# Mutational analysis of a minibinder designed against a resolvase

The target was a resolvase, possibly a single domain of the full protein. Its binding site was largely helical, with exposed hydrophobic side chains bordered by a loop and by charged residues, many of them lysines. The starting binder had 72 residues and four helices.

Target sequence: MKINIKPLSINDAFLGRRFKSNKYKMYEFELWYKLPDLKIPKGIKLELKINVGFSSKGSDLDNICKPFQDVISKKYKFNDNQIYRLVMNKEIVKKGSEFIYFELSEY

Starting binder sequence: QPESELLSEAELQRRFEALMSRYERIYEAANAAGAGGGDFDDALRDPEFRRLWRRAIRAPNFFEFLRRQMAQ

The predicted pose of the binder on its target:
Amino acid sequence: MKINIKPLSINDAFLGRRFKSNKYKMYEFELWYKLPDLKIPKGIKLELKINVGFSSKGSDLDNICKPFQDVISKKYKFNDNQIYRLVMNKEIVKKGSEFIYFELSEY
Amino acid sequence: QPESELLSEAELQRRFEALMSRYERIYEAANAAGAGGGDFDDALRDPEFRRLWRRAIRAPNFFEFLRRQMAQ
């Protein structure tokens, strides 16, 4: 599932003592709107595959993982501790074409 | 309200500010109560936030506007 959205770095998500930044709140608005409805079976082990399109070569792939997981786990009502395999890939795209592609499956 | 019409920059800004302001009040109230987050799903339980949200997302260019704000 491909979501046309600018990936958010964990470095930009929070201010100080766990206060959400404006960038994080805007990210939540867009991601929540664009995410499809999915039903996740209760109590199963999950595999999460993520392919990320950055517009900057200097962007760190792992930094986008936590903000993305926080949103999808709340929308789909699963716990992050159910994720037993995480596979991430980075791709460079033109500015304005940034994306997050993801797949959730049983591990 | 015209659902398919592009909004001016000024109208997009007004809708964004109203939405953000309401979200921040919900988030701050949750923190003050020691309840944690005040996440987006909690905000959707608030009728005024839902109204502002629905109004904002009807504009086809709202999320392009948000991406420009995030790029700054």

In the starting model, the binder covered target Met26, Phe29, Trp32 and Tyr33 with mostly nonpolar side chains, while its acidic residues paired with target Lys20, Lys25 and Lys74. All structures and outcomes reported here were computed, and no affinity was measured. Each design was made from the current lead, initially the starting binder, and compared with it. Mutations always refer to the binder.

## p.Asp39Glu

With p.Asp39Glu in place, the binder was predicted to bind about as well as the current lead. Asp39, in the loop before helix 2, formed salt bridges with target Lys20 and Lys74 while lying near the like charge of target Glu28. Glutamate reproduced this arrangement, suggesting that the loop could accommodate a longer acid. Binder Asp41 gained a salt bridge to target Lys77 and binder Phe49 left target Phe29, with no net benefit. The mutation was not kept.

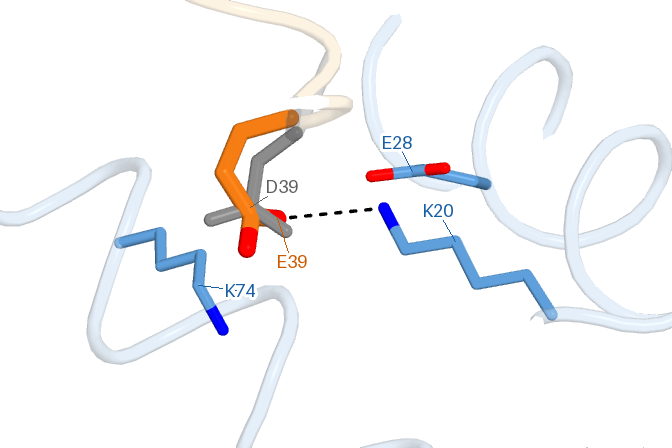
Close-up of p.Asp39Glu with target Lys20, Glu28 and Lys74, showing the old side chain in gray, the new one in orange and target residues in blue. Dashes in these pictures mark polar contacts in a single prediction; the discussion ignores those that don't recur across predictions.

## p.Phe40Pro

Computationally, the binder carrying p.Phe40Pro bound far less favorably than the current lead. Phe40, in helix 2, had rested against target Glu28, Phe29 and Trp32, but the variant could not be placed reliably on the target. Proline offers less nonpolar reach and restricts the backbone, and either property may have contributed.

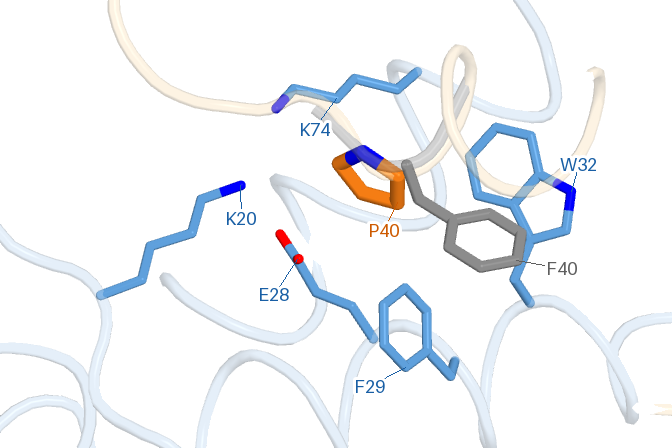
Close-up of p.Phe40Pro with target Glu28, Phe29 and Trp32 among the residues drawn.

## p.Phe40Asp

As a result of p.Phe40Asp, much of the predicted affinity was lost. Again, no dependable binding arrangement emerged. In the earlier geometry, aspartate would have put a negative charge beside target Glu28 and against the rings of target Phe29 and Trp32, a setting likely to favor a nonpolar group. Phe40 was retained.

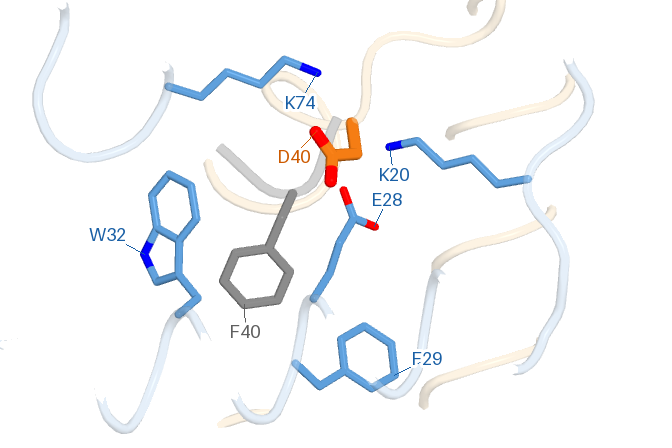
The p.Phe40Asp variant laid onto the earlier design's pose, near target Glu28, Phe29 and Trp32.

## p.Leu19Lys + p.Met70Leu

When p.Leu19Lys + p.Met70Leu was introduced, predicted affinity fell sharply. Binder Leu19 in helix 1 had contacted target Phe29, and binder Met70 in helix 4 had lain against target Met26 and Tyr27. The variant's position on the target was uncertain. Lysine may have brought charge into a hydrophobic contact, or branched leucine may have fitted less well than flexible methionine. These effects could not be separated, and neither mutation was kept.

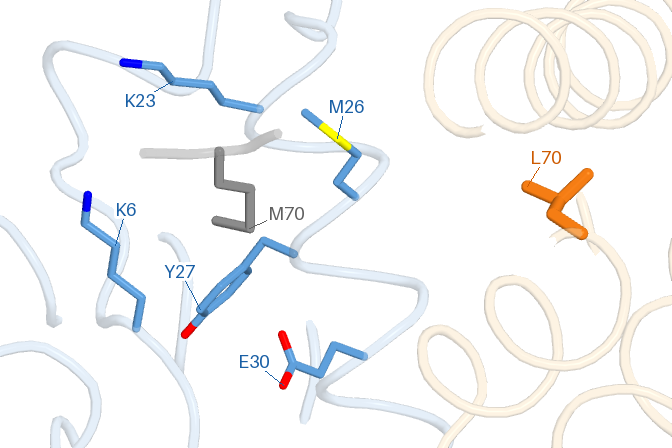
Close-up of p.Met70Leu with target Met26, Tyr27 and neighboring residues, the variant laid onto the earlier design's pose.

## p.Glu24Asp

With p.Glu24Asp in place, the binder was predicted to bind the target better. Both acids at this helix 1 position formed a salt bridge with target Lys25, and the only other change was the loss of binder Phe49's contact with target Phe29. The shorter side chain may have paired at a lower cost in flexibility, although the contacts alone did not explain the gain. This design became the current lead.

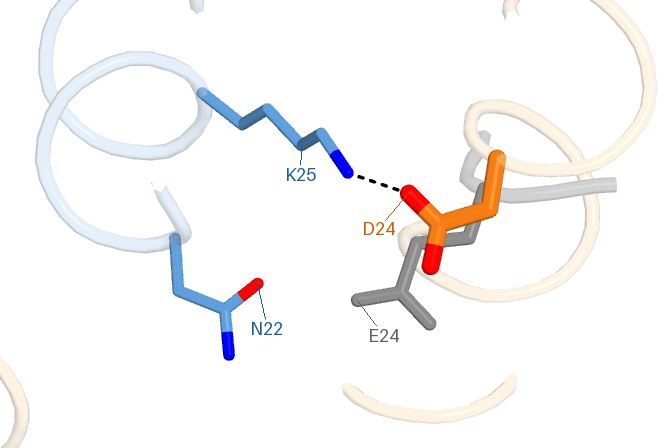
Close-up of p.Glu24Asp with target Asn22 and Lys25.

## p.Tyr23Trp + p.Phe40Tyr

In the calculations, the binder carrying p.Tyr23Trp + p.Phe40Tyr bound much less favorably than the current lead. Binder Tyr23, in helix 1, had hydrogen-bonded to target Lys20 and Glu28 and packed against target Lys25, Glu28 and Phe29, sharing the last two with binder Phe40. The variant had no well-defined placement. Enlarging both rings may have crowded this region, and tryptophan also lacks the tyrosine hydroxyl. Neither mutation could be singled out, and both were dropped.

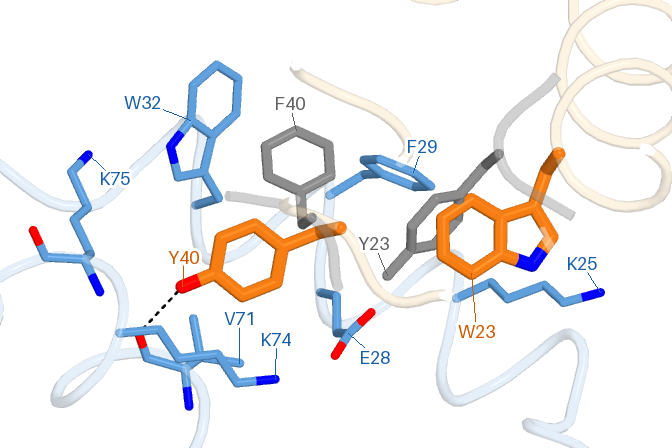
Close-up of p.Tyr23Trp + p.Phe40Tyr with target residues including Lys25, Glu28, Phe29 and Trp32.

## p.Asp39Tyr

Following p.Asp39Tyr, predicted affinity declined. Tyrosine still leaned on target Lys74 but could not form the salt bridges to it and target Lys20. Binder Asp41 also lost contact with target Lys74, and binder Phe63 with target Phe29. Given the tolerance of glutamate, pairing with the lysines appeared to outweigh any repulsion from target Glu28. Asp39 was retained.

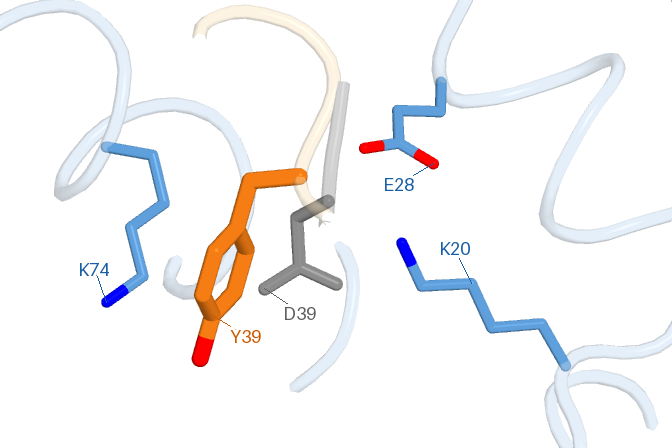
Close-up of p.Asp39Tyr with target Lys20, Glu28 and Lys74.

## p.Tyr27Arg + p.Leu44Arg

Where p.Tyr27Arg + p.Leu44Arg was made, modelled affinity dropped steeply. Binder Tyr27, in helix 1, had packed against target Phe19 and Lys20 and hydrogen-bonded to the latter's backbone. Arginine gave up these contacts and sat near the positive charge of target Lys25. In helix 2, Arg44 touched target Trp32 as leucine had. Binder Leu19 and Met20 also left target Phe29, although binder Phe49 returned to it. Adding positive charge opposite a lysine-rich surface was a plausible cause, but the individual contributions were unresolved. The pair was not kept.

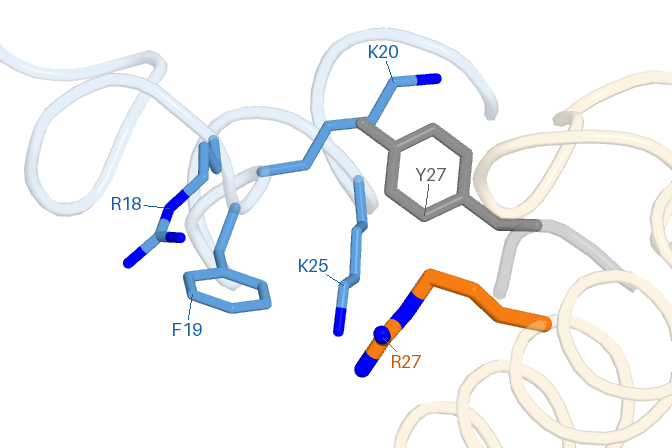
Close-up of p.Tyr27Arg with target Arg18, Phe19, Lys20 and Lys25.

## p.Leu66Phe

With p.Leu66Phe in place, the binder was expected to bind far worse. In helix 4, phenylalanine contacted target Met26 and Phe29, just as leucine had. Elsewhere, binder Asp39 lost its salt bridge to target Lys20, which instead hydrogen-bonded to the backbone of binder Gly38, and binder Asp41 left target Lys74. The larger ring may have shifted the binder's seating. Leu66 was retained.

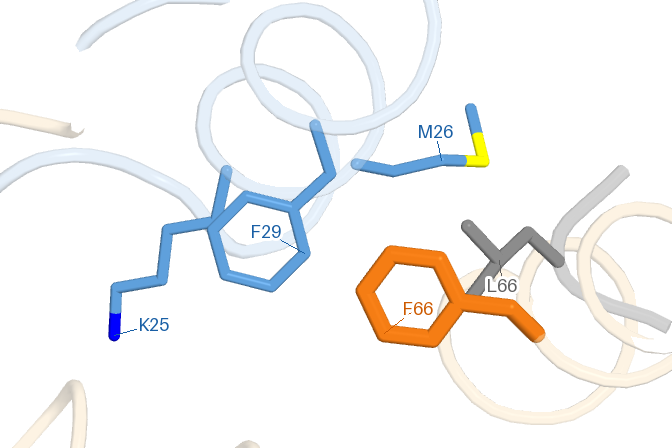
Close-up of p.Leu66Phe with target Lys25, Met26 and Phe29.

## p.Tyr27Glu

Computationally, the binder carrying p.Tyr27Glu bound more favorably than the current lead. Glutamate preserved the packing against target Phe19 and the hydrogen bond to the target Lys20 backbone, and added salt bridges to target Lys20 and Lys25. Binder Asn31 gained a hydrogen bond to the backbone of target Arg18, while binder Tyr23 lost its bond to target Lys20. Charge complementarity probably explained the gain, consistent with the earlier arginine variant. This design became the current lead.

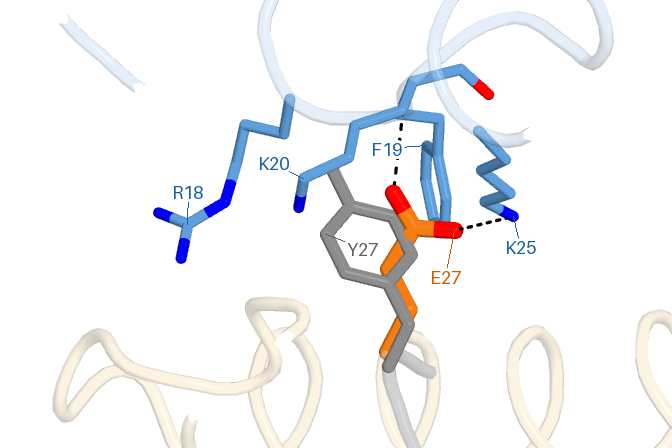
Close-up of p.Tyr27Glu with target Arg18, Phe19, Lys20 and Lys25.

## p.Met20Phe

As a result of p.Met20Phe, predicted affinity was greatly reduced. Binder Met20, in helix 1, had packed against target Asn22, Lys25 and Phe29, and phenylalanine reached the same residues. Binder Tyr23 regained its hydrogen bond to target Lys20 but stopped packing against target Glu28, and binder Glu27 lost its salt bridge to target Lys20. A rigid ring may have adapted less well than methionine. The mutation was not kept.

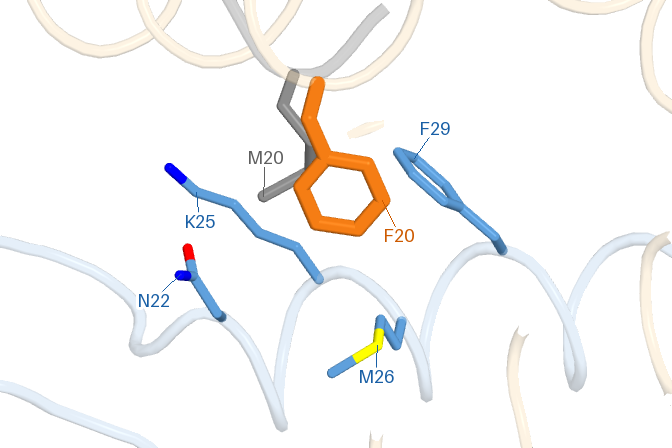
Close-up of p.Met20Phe with target Asn22, Lys25, Met26 and Phe29.

## p.Met20Trp

When p.Met20Trp was introduced, predicted affinity fell markedly. Tryptophan kept methionine's partners and also reached target Met26, while the salt bridge from binder Glu27 to target Lys20 again disappeared. Together, the two aromatic variants suggested that this position needed a slender, flexible side chain more than added contact. Met20 was retained.

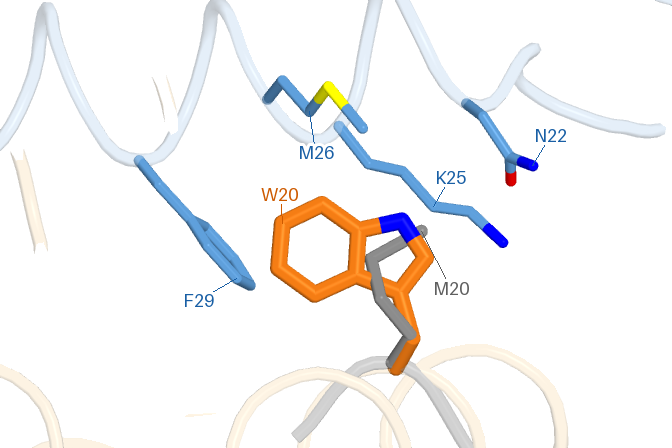
Close-up of p.Met20Trp with target Asn22, Lys25, Met26 and Phe29.

## p.Asp41Asn

With p.Asp41Asn in place, the binder was predicted to bind about equally well. This helix 2 residue stayed against target Trp32 and exchanged packing on target Lys74 for a hydrogen bond to its backbone, so its charge appeared dispensable. The backbone of binder Phe40 gained a hydrogen bond to target Glu28. The salt bridge from binder Glu27 to target Lys20 was lost here too, suggesting that its loss alone did not explain the results at position 20. The current lead was unchanged.

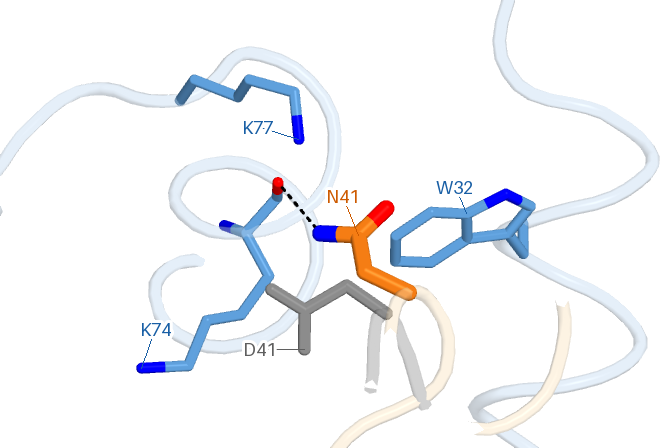
Close-up of p.Asp41Asn with target Trp32, Lys74 and Lys77.

## p.Leu66Trp + p.Gln69Trp

In the calculations, the binder carrying p.Leu66Trp + p.Gln69Trp bound far less favorably than the current lead. In helix 4, Trp66 kept leucine's contact with target Met26 but lost target Phe29. Gln69 had also touched target Met26, whereas Trp69 found no consistent partner. The result agreed with the apparent size limit at position 66, although either tryptophan could have contributed. Neither was kept.

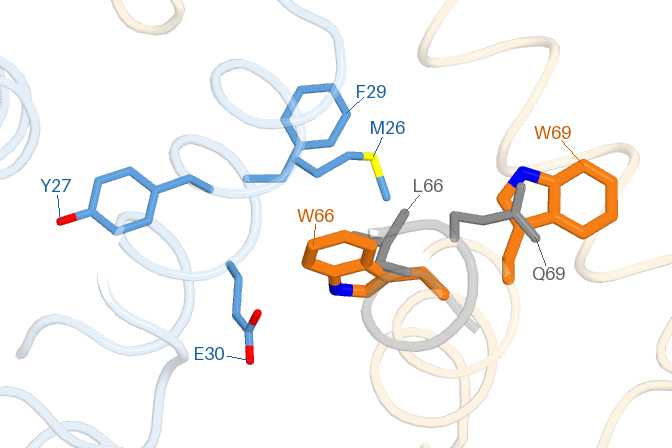
Close-up of p.Leu66Trp + p.Gln69Trp with target Met26, Tyr27, Phe29 and Glu30.

## p.Asn31Val + p.Phe40Leu

As a result of p.Asn31Val + p.Phe40Leu, predicted affinity was gained. In helix 1, Val31 hydrogen-bonded through its backbone to target Arg18, asparagine's former partner, and added packing against target Arg18 and Phe19. Leu40 kept phenylalanine's contacts with target Glu28, Phe29 and Trp32 and added a backbone hydrogen bond to target Glu28. Binder Met20 lost contact with target Asn22 and Phe29. Extra nonpolar contact at position 31, an easier fit at position 40, or both may have helped. The two mutations were carried forward together in the current lead.

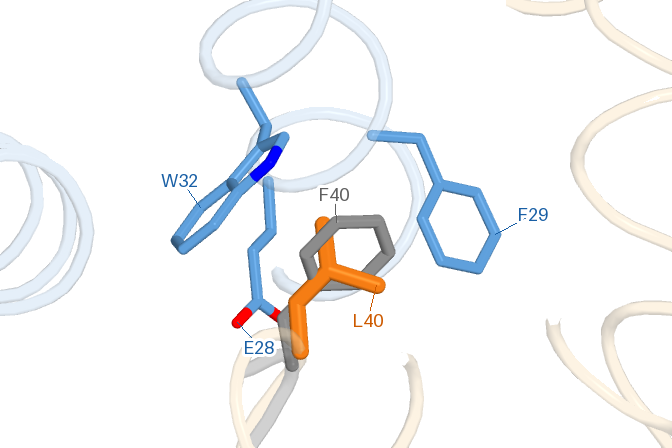
Close-up of p.Phe40Leu with target Glu28, Phe29 and Trp32.

## p.Leu40Tyr

Where p.Leu40Tyr was made, modelled affinity dropped sharply. Tyrosine kept leucine's packing partners and its backbone hydrogen bond to target Glu28, but neighboring binder Asp39 lost its salt bridge to target Lys20. Because phenylalanine had been accommodated in earlier designs, the hydroxyl's polarity or added length was a likely cause. Leu40 was retained.

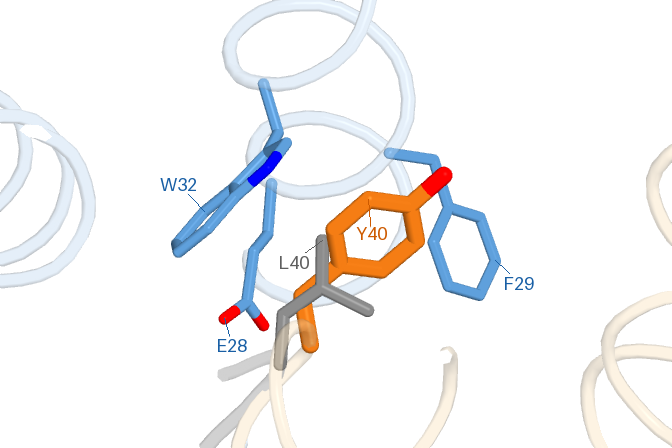
Close-up of p.Leu40Tyr with target Glu28, Phe29 and Trp32.

## p.Asp39Pro

With p.Asp39Pro in place, the binder was predicted to bind much worse. Proline only grazed target Lys20, Glu28 and Lys74, and the salt bridges were gone. Binder Tyr23 regained a hydrogen bond to target Lys20, while binder Arg45 came near the like charge of target Lys77. As with tyrosine, loss of the acid probably mattered, and proline may also have distorted the loop. The mutation was not kept.

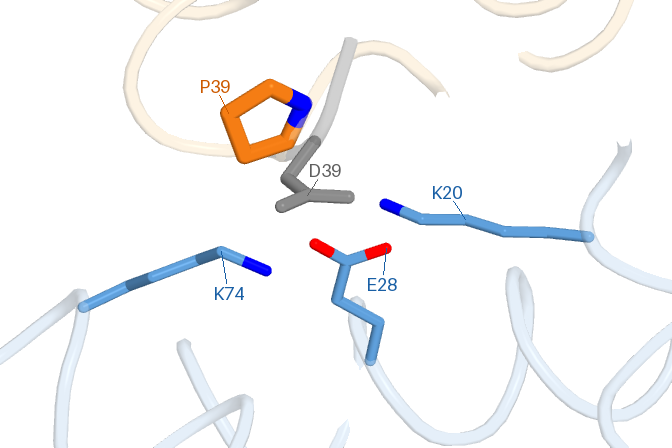
Close-up of p.Asp39Pro with target Lys20, Glu28 and Lys74.

## p.Gln72Leu

Computationally, the binder carrying p.Gln72Leu bound comparably to the current lead. The C-terminal glutamine had only brushed target Lys23, and leucine made no persistent contact, suggesting that this position contributed little. The current lead was unchanged.

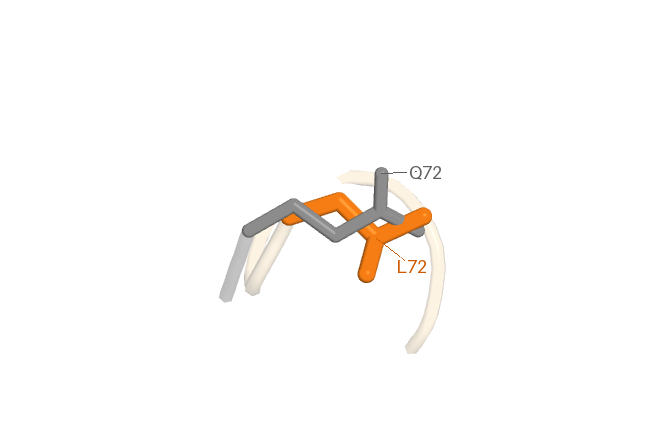
Close-up of p.Gln72Leu, with no target residue close enough to be drawn.

## Final design and requirements of the target

The best design carried p.Glu24Asp + p.Tyr27Glu + p.Asn31Val + p.Phe40Leu. It was predicted to bind far better than the starting binder, and its interface was modelled with confidence.

Final binder sequence: QPESELLSEAELQRRFEALMSRYDRIEEAAVAAGAGGGDLDDALRDPEFRRLWRRAIRAPNFFEFLRRQMAQ

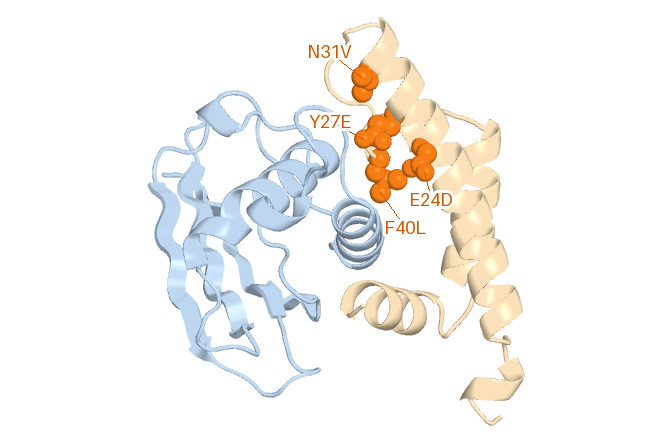
The final complex, with the target in pale blue, the binder in pale orange and side chains that differ from the start as orange spheres.

The predictions favored a closely fitted hydrophobic center. Binder Leu19, Tyr23, Leu40, Phe49, Trp53, Phe63 and Leu66 surrounded target Phe29. Binder Phe16, Leu66, Gln69 and Met70 covered target Met26, binder Leu40, Asp41 and Leu44 met target Trp32, and binder Trp53, Ile57 and Phe63 met target Tyr33. Many of these positions were never varied alone, so their roles rested on the modelled contacts. Where tested, the preferences were methionine at binder position 20, leucine at 66 and a fully nonpolar side chain at 40, with Leu40 favored in combination with Val31.

At the rim, the predictions favored acids facing the target's lysines: binder Asp24 and Glu27 toward target Lys25, and aspartate or glutamate at binder position 39 between target Lys20 and Lys74. Binder positions 41 and 72 tolerated the mutations tried. The predictions weighed against aromatic rings at binder positions 20 and 66, against proline, aspartate or tyrosine at 40, and against removing the acid at 39. Less certainly, since the evidence came from paired mutations, they also disfavored adding positive charge to the binding face.